Student: The target is a universal stress protein from Bacillaceae.

Target sequence: MYRNILLATDGSVHSKRAALNAIYIANCCSESKVEIVMVSDPSKAKTETLHNWNSSEFVDKNRGKISEVEKLVKESGLNYEVVILKGEPGQVLVDYINNKGTDLAIMGSRGLNVLQEFVLGSVSHKVTKRANCPVLIVK

Starting binder: DDDDDLGGFAIVVDFEPGGSDEELMNLLLDMLERAVRIGKYKHVRVALSMLLEKFPDERDEILKFLRRAIKEAIKNQ

Predicted starting complex, target first:
């Protein structure tokens, strides 16, 4: 059974479909735990200073970005944890997945490009290439 | 969805939560096949265990699928 399920989210609308799929699969598994993981990239922060990265205010602010996803998982009754990582999203996610022994990773897609073709984001692409567990990319 | 840029263990899904048992079974069979193909035997065991628990009436078909996946993986080495 899938015991350690990682749901990677950036708080976007694409994350909601990914969250619903993670909930569905976790409910099919006994004793599963869902880790809701967000990566905050300090190199792309517009209004944050370096010391904000080390405060409880930083954690609370970033947790607010995923509150809808967290609410969905919580309301499903699943055992879950919220994890906020910092750094380059692709590398940090891969390192976390491979070092924690993640059984299944679930991520949203970037949706469709201007030609209405499925487009995989750079973070998702890196995770799919390097993760040592199955990775579900949810359209 | 056969996007070759995804690597061997990635599966693209358009899966509706609360969808049919057939969709869940097909997803798990795809995960089983991929785990066999790339030699990740922990994940073969996980996918197989879930298939047999959720679809006990399909045991013979699941095992036939697994044997076929193993034969294809050996053939392509």
């Amino acid at each position: 059974m899938y015991r350690n399920i990682l749901l990677a989210t950036d708080g976007s609308v694409h994350s909601k479909r990914a969250a619903l799929n993670a909930i569905y699969i976790a409910n099919c598994c006994s004793e599963s735990k869902v880790e809701i993981v967000m990566v905050s990239d300090p190199s792309k922060a517009k209004t944050e200073t370096l010391h904000n990265w080390n405060s409880s205010e930083f954690v609370d602010k970033n947790r607010g970005k995923i509150s809808e996803v967290e609410k969905l998982v919580k309301e499903s009754g699943l055992n879950y944890e919220v994890v906020i990582l910092k750094g380059e999203p692709g590398q940090v996610l891969v390192d976390y997945i491979n070092n924690k022994g993640t059984d299944l990773a679930i991520m949203g897609s970037r949706g469709l490009n201007v030609l209405q073709e499925f487009v995989l984001g750079s973070v998702s692409h890196k995770v799919t290439k390097r993760a040592n567990c199955p990775v579900l990319i949810v359209k | 969805d056969d996007d070759d840029d995804l690597g061997g263990f990635a599966i693209v899904v358009d899966f509706e939560p609360g969808g049919s048992d057939e969709e869940l079974m097909n997803l798990l069979l795809d995960m089983l096949e991929r785990a066999v193909r790339i030699g990740k035997y922990k994940h073969v065991r996980v996918a197989l265990s879930m298939l047999l628990e959720k679809f006990p009436d399909e045991r013979d078909e699941i095992l036939k699928f697994l044997r076929r996946a193993i034969k294809e993986a050996i053939k392509n080495q």

Tutor: All structures and binding effects here are computed predictions, with no experimental measurements behind them.

Student: What does L24A do to the binder?

Tutor: It is a large predicted loss. L24, in the binder's first helix, rests against the target's Y24, and with alanine the model finds no reliable placement for the binder. A methyl group is probably too small to cover that aromatic ring.

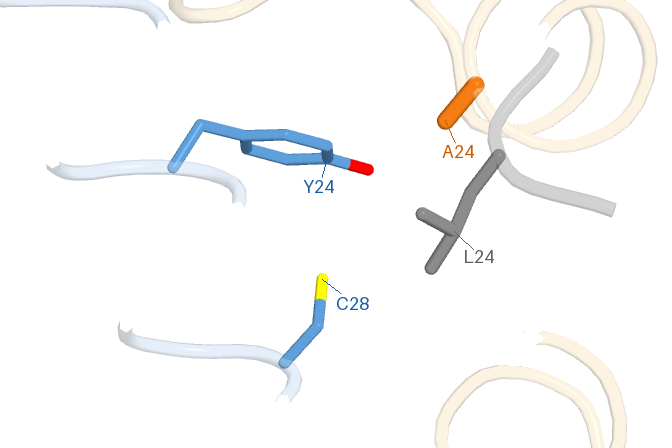
L24A beside target Y24 and C28, with the old side chain gray, the new one orange and the target's residues blue. Throughout, dashed lines are the polar contacts of just the one model drawn; some don't hold up in repeat predictions, and the text doesn't count them.

Student: And M31F, further along that helix?

Tutor: That ranks far worse. M31 lies against target Y2 and P134, whereas the phenylalanine variant has no trustworthy pose. Flexible methionine may fit a space that a rigid ring cannot.

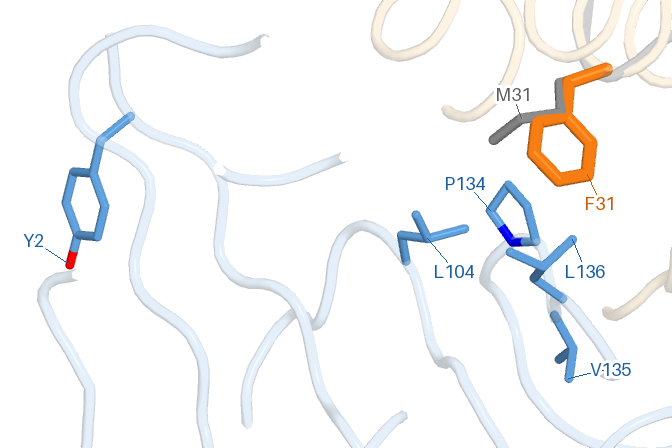
M31F among target Y2, L104, P134, V135 and L136.

Student: What about F15V?

Tutor: The variant is less likely to bind, by the model. The binder's loop residue F15 touches target N21 and Y24 and hydrogen-bonds to N21 through its backbone. Valine leaves the pose uncertain, perhaps because it cannot replace the ring's broad surface.

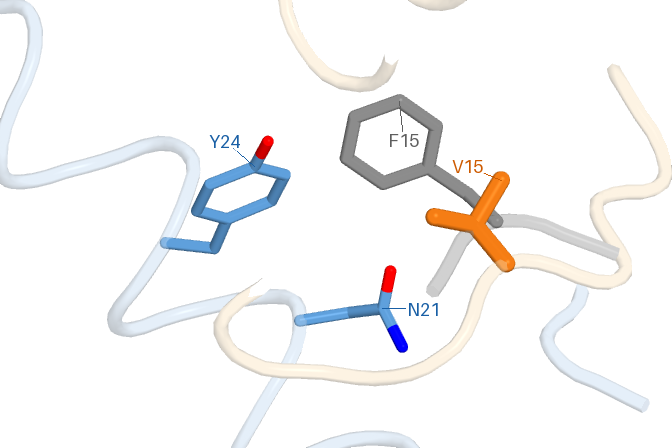
F15V with target N21 and Y24.

Student: How does P17F+K42Y compare?

Tutor: It ranks about the same, so the starting design stays. The binder's loop position 17 loses its contact with target L20, while position 42, in the second helix, trades a salt bridge to target D103 for a hydrogen bond. Other loop contacts shift too. Neither original contact looks essential, though opposing effects could cancel.

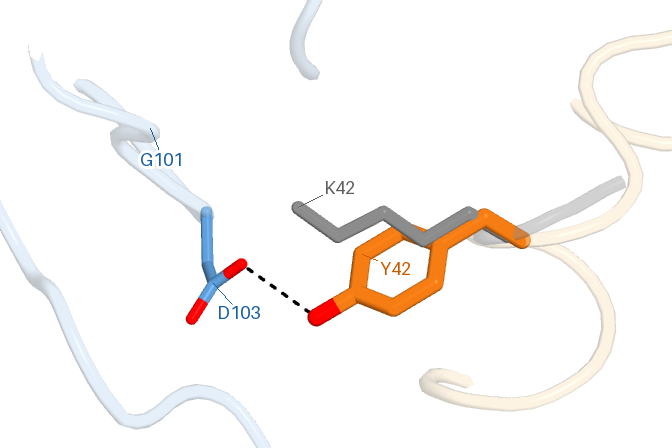
K42Y with target G101 and D103.

Student: What happens with H43W?

Tutor: It is computed to be unfavorable. The binder's H43 nestles against target D103, C133 and P134 and hydrogen-bonds to the backbone of N132. Tryptophan gives no dependable pose, and may be too bulky for this partly polar site.

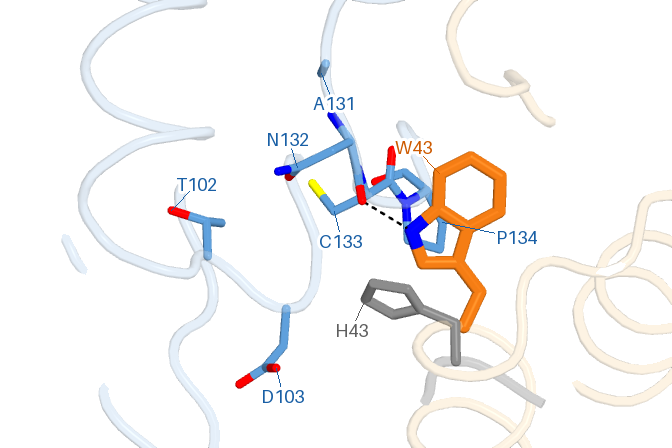
H43W near target D103, N132, C133 and P134.

Student: And D4N, near the binder's N-terminus?

Tutor: There is no appreciable predicted change, and it is not kept. D4 only grazes target K129 and asparagine finds no lasting partner, so this charge seems to matter little.

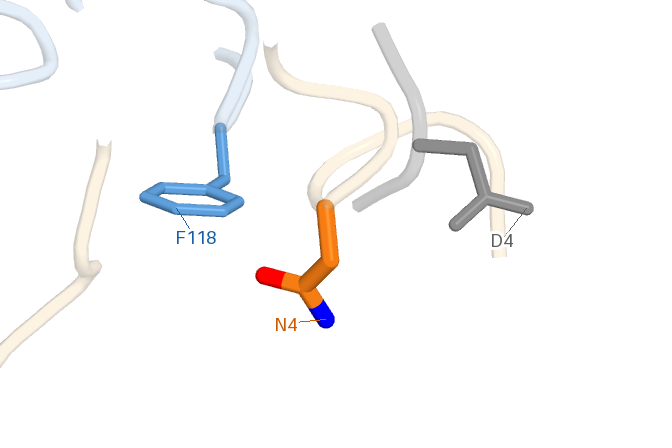
D4N with target F118, the old binder laid onto the new pose.

Student: What does V13I do?

Tutor: It is expected to enhance affinity and becomes the best design so far. Position 13 sits in the binder's strand, pairing backbone to backbone with target I137 and K139. Valine's side chain touches target V138, and isoleucine also reaches N21 and L136, so its extra carbon probably fills spare room. Binder S20 and D21 gain backbone hydrogen bonds to target Y24, although E16 loses its salt bridge to target R17.

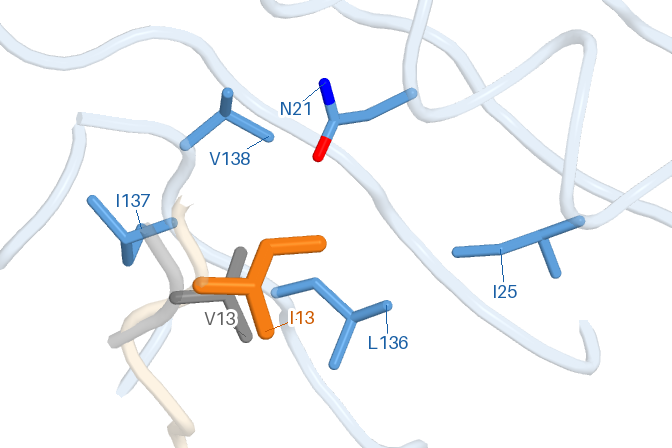
V13I among target N21, I25, L136, I137 and V138.

Student: With I13 in place, what about I11V in the same strand?

Tutor: This is a predicted loss. The backbone still pairs with target V135 and I137, but binder M31 loses target Y2, V46 loses M1, and H43 loses its bond to N132. New polar contacts to target R3 and S30 apparently do not compensate. The smaller side chain may let the helices settle differently.

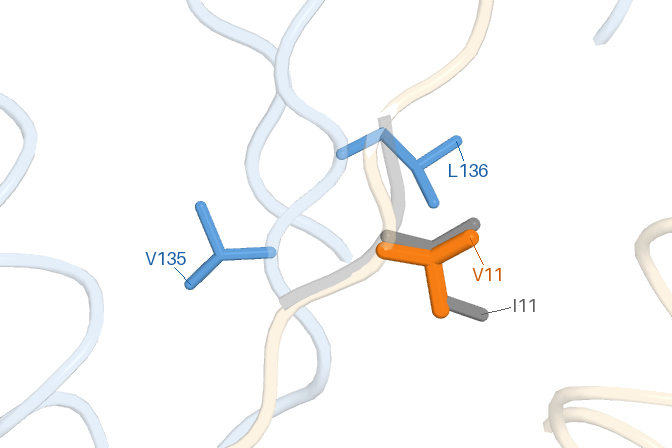
I11V with target V135 and L136.

Student: And I11V+F15L?

Tutor: The pair ranks worse than the best design so far. Binder L15 touches target N21, Y24 and I25, and its backbone bond moves from R17 to N21. The helix contacts lost with I11V alone are lost again, so I cannot single out the leucine.

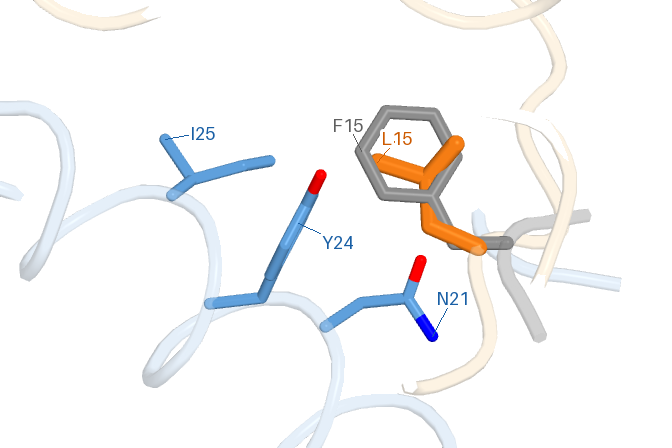
F15L with target N21, Y24 and I25.

Student: What about S20A, in the loop before the first helix?

Tutor: By the model, it is much less likely to bind. Binder S20 hydrogen-bonds to target Y24 through its backbone, while alanine only brushes that residue. Binder D21 also loses its bond to Y24, and F15 its side-chain contact with target N21. Alanine has the same backbone, so serine may be helping to shape the loop.

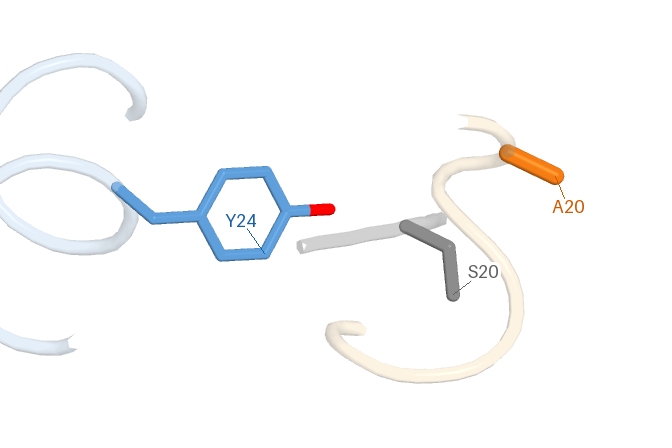
S20A beside target Y24.

Student: How does I11V+E23Q fare?

Tutor: It is computed to be favorable, and both replacements enter the best design so far. Binder V11 keeps the strand pairing, M31 adds a contact with target L136, and D21 loses its bond to target Y24. Since I11V alone ranks worse, E23Q appears to make the difference, at least alongside valine. Yet position 23, in the first helix, has no stable target contact as either residue, so the contacts do not explain why.

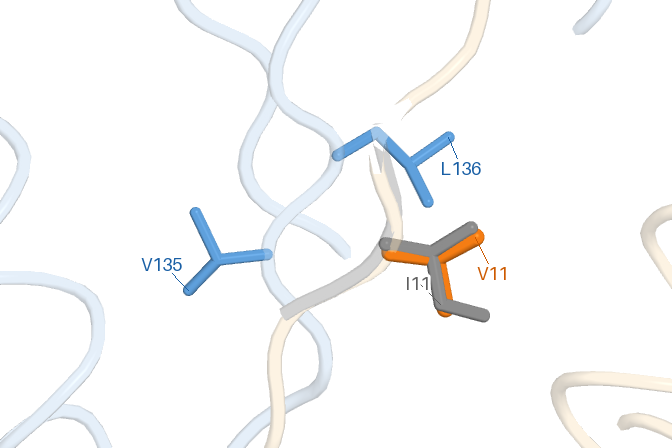
I11V with target V135 and L136.

Student: What does S20A do in this new background?

Tutor: It is expected to reduce affinity, though less sharply than before. This time alanine keeps the backbone bond to target Y24, so losing that bond cannot be the whole explanation. Serine is preferred in both backgrounds, for reasons the contacts leave open.

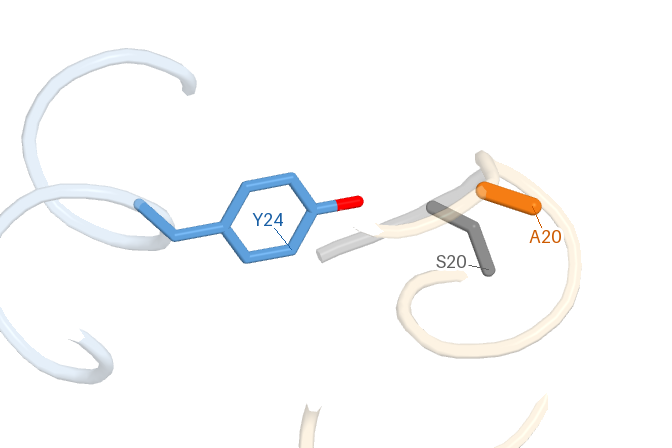
S20A next to target Y24.

Student: And D5A?

Tutor: The predicted effect is neutral, and D5 stays. Its backbone bonds to target K129 in the starting design, but by now neither aspartate nor alanine holds a target contact at this loop position.

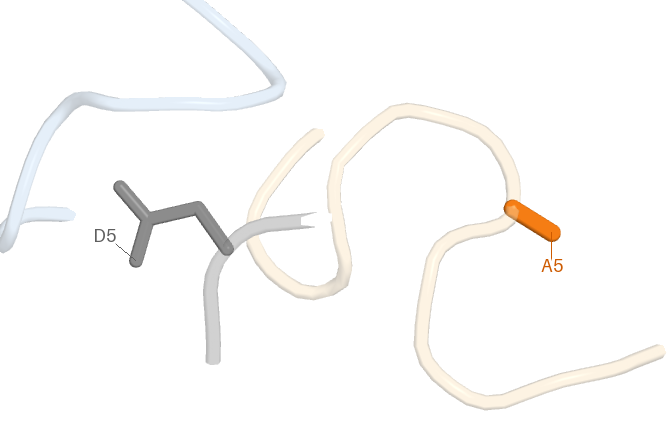
D5A with the old binder laid onto the new pose and no target residue close enough to draw.

Student: What about F15L by itself?

Tutor: That is a large predicted loss. Leucine still touches target N21, Y24 and I25, but keeps only the backbone bond to N21, dropping the one to R17. Further away, binder M31 loses target Y2, K42 its salt bridge to D103, and H43 its bond to N132, despite new bonds to R3 and T102. The ring may help seat the whole binder.

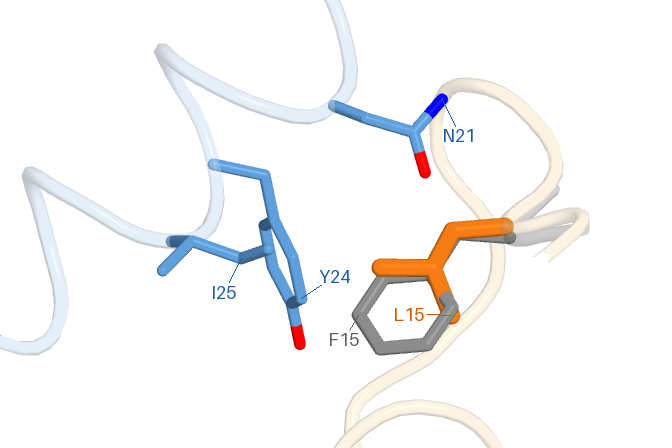
F15L among target N21, Y24 and I25.

Student: How about I13V+K64R?

Tutor: It ranks far worse. Binder V13 keeps the strand pairing and target V138 but gives up N21 and L136, and F15 loses target I25. Position 64, in the third helix, has no persistent target contact either way. Given the earlier V13I result, valine is the likelier cause, although K64R is not tested alone.

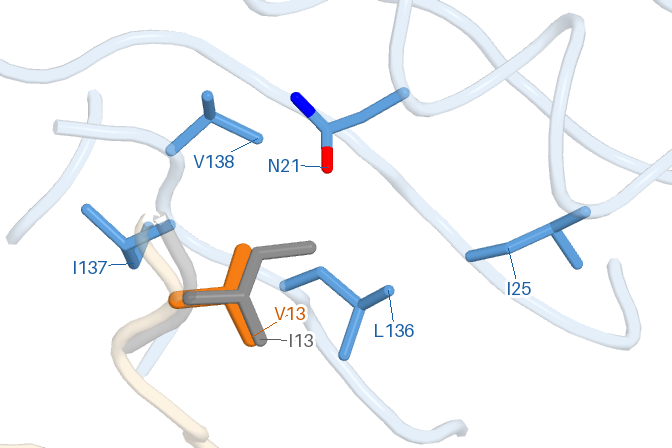
I13V with target N21, I25, L136, I137 and V138.

Student: And I13W?

Tutor: Tryptophan is computed to be strongly unfavorable. The backbone pairing survives, but the side chain keeps target L136 while losing N21 and V138. Binder F15 also loses its bond to target N21 and its contact with I25. The site seems to have room for isoleucine but not for a double ring.

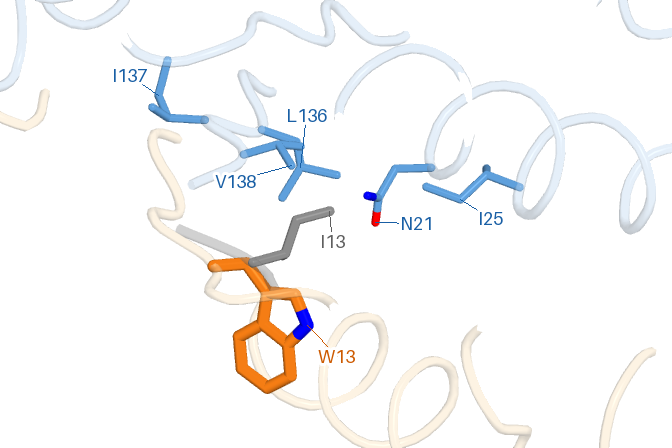
I13W among target N21, I25, L136, I137 and V138.

Student: What happens with D4T+F15I?

Tutor: The pair is expected to reduce affinity greatly. Binder T4 loses aspartate's faint touch on target K129. I15 still meets target N21, Y24 and I25 but lacks the backbone bond to R17, and binder V12 loses target F118. The two replacements are not separated, but the neutral D4N and the losses with valine and leucine at 15 point toward F15I.

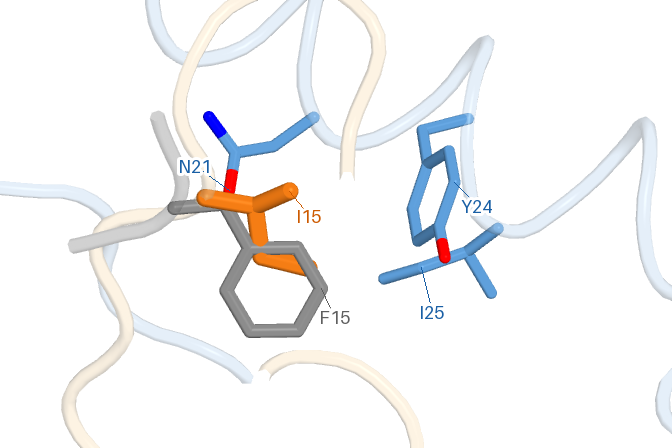
F15I with target N21, Y24 and I25.

Student: What does V46T do, in the second helix?

Tutor: It brings a predicted gain and is kept. Threonine lies against target M1 and Y2, just as valine does. It has a similar shape with a hydroxyl in place of a methyl, which might suit a partly exposed spot, but no new contact accounts for the gain.

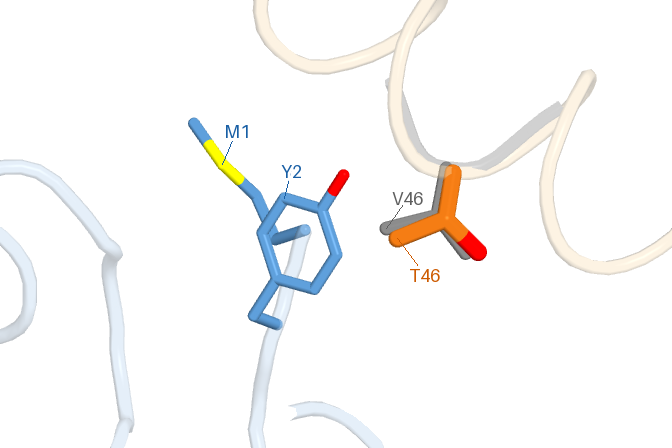
V46T beside target M1 and Y2.

Student: Which design is best overall?

Tutor: The one carrying I11V+V13I+E23Q+V46T. It ranks far better than the start, and its predicted interface is confident.

Final binder: DDDDDLGGFAVVIDFEPGGSDEQLMNLLLDMLERAVRIGKYKHVRTALSMLLEKFPDERDEILKFLRRAIKEAIKNQ

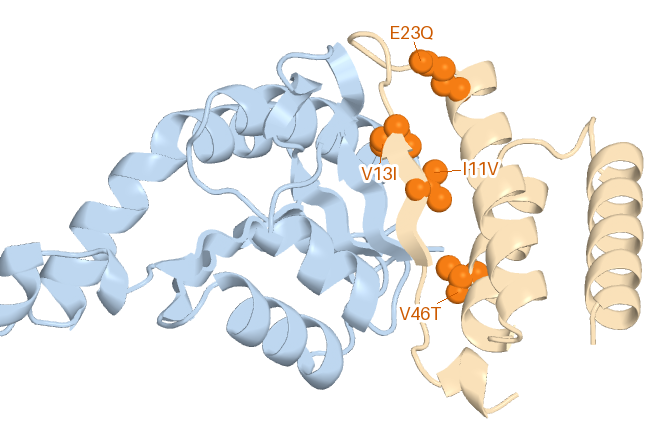
The whole final complex, with the target pale blue, the binder pale orange and side chains that differ from the start as orange spheres.

Student: So what does this target want from a binder?

Tutor: The predictions favor a strand, binder residues 9 to 13, that pairs with the backbone of target V135, I137 and K139. Isoleucine suits position 13, reaching target N21, L136 and V138, where valine seems too small and tryptophan too large. In the following loop, they favor phenylalanine at 15, against target N21, Y24 and I25, and serine at 20.

On the binder's helices, they favor leucine at 24 against target Y24, flexible methionine at 31 against Y2, P134 and L136, histidine at 43 by the N132 backbone, and threonine at 46 against M1 and Y2. Valine at 11 is favored only together with glutamine at 23, while the charges at 4 and 5 seem dispensable individually.

By the model, the things to avoid are alanine at 20 or 24, an aliphatic side chain at 15, and bulkier rings at 13, 31 or 43.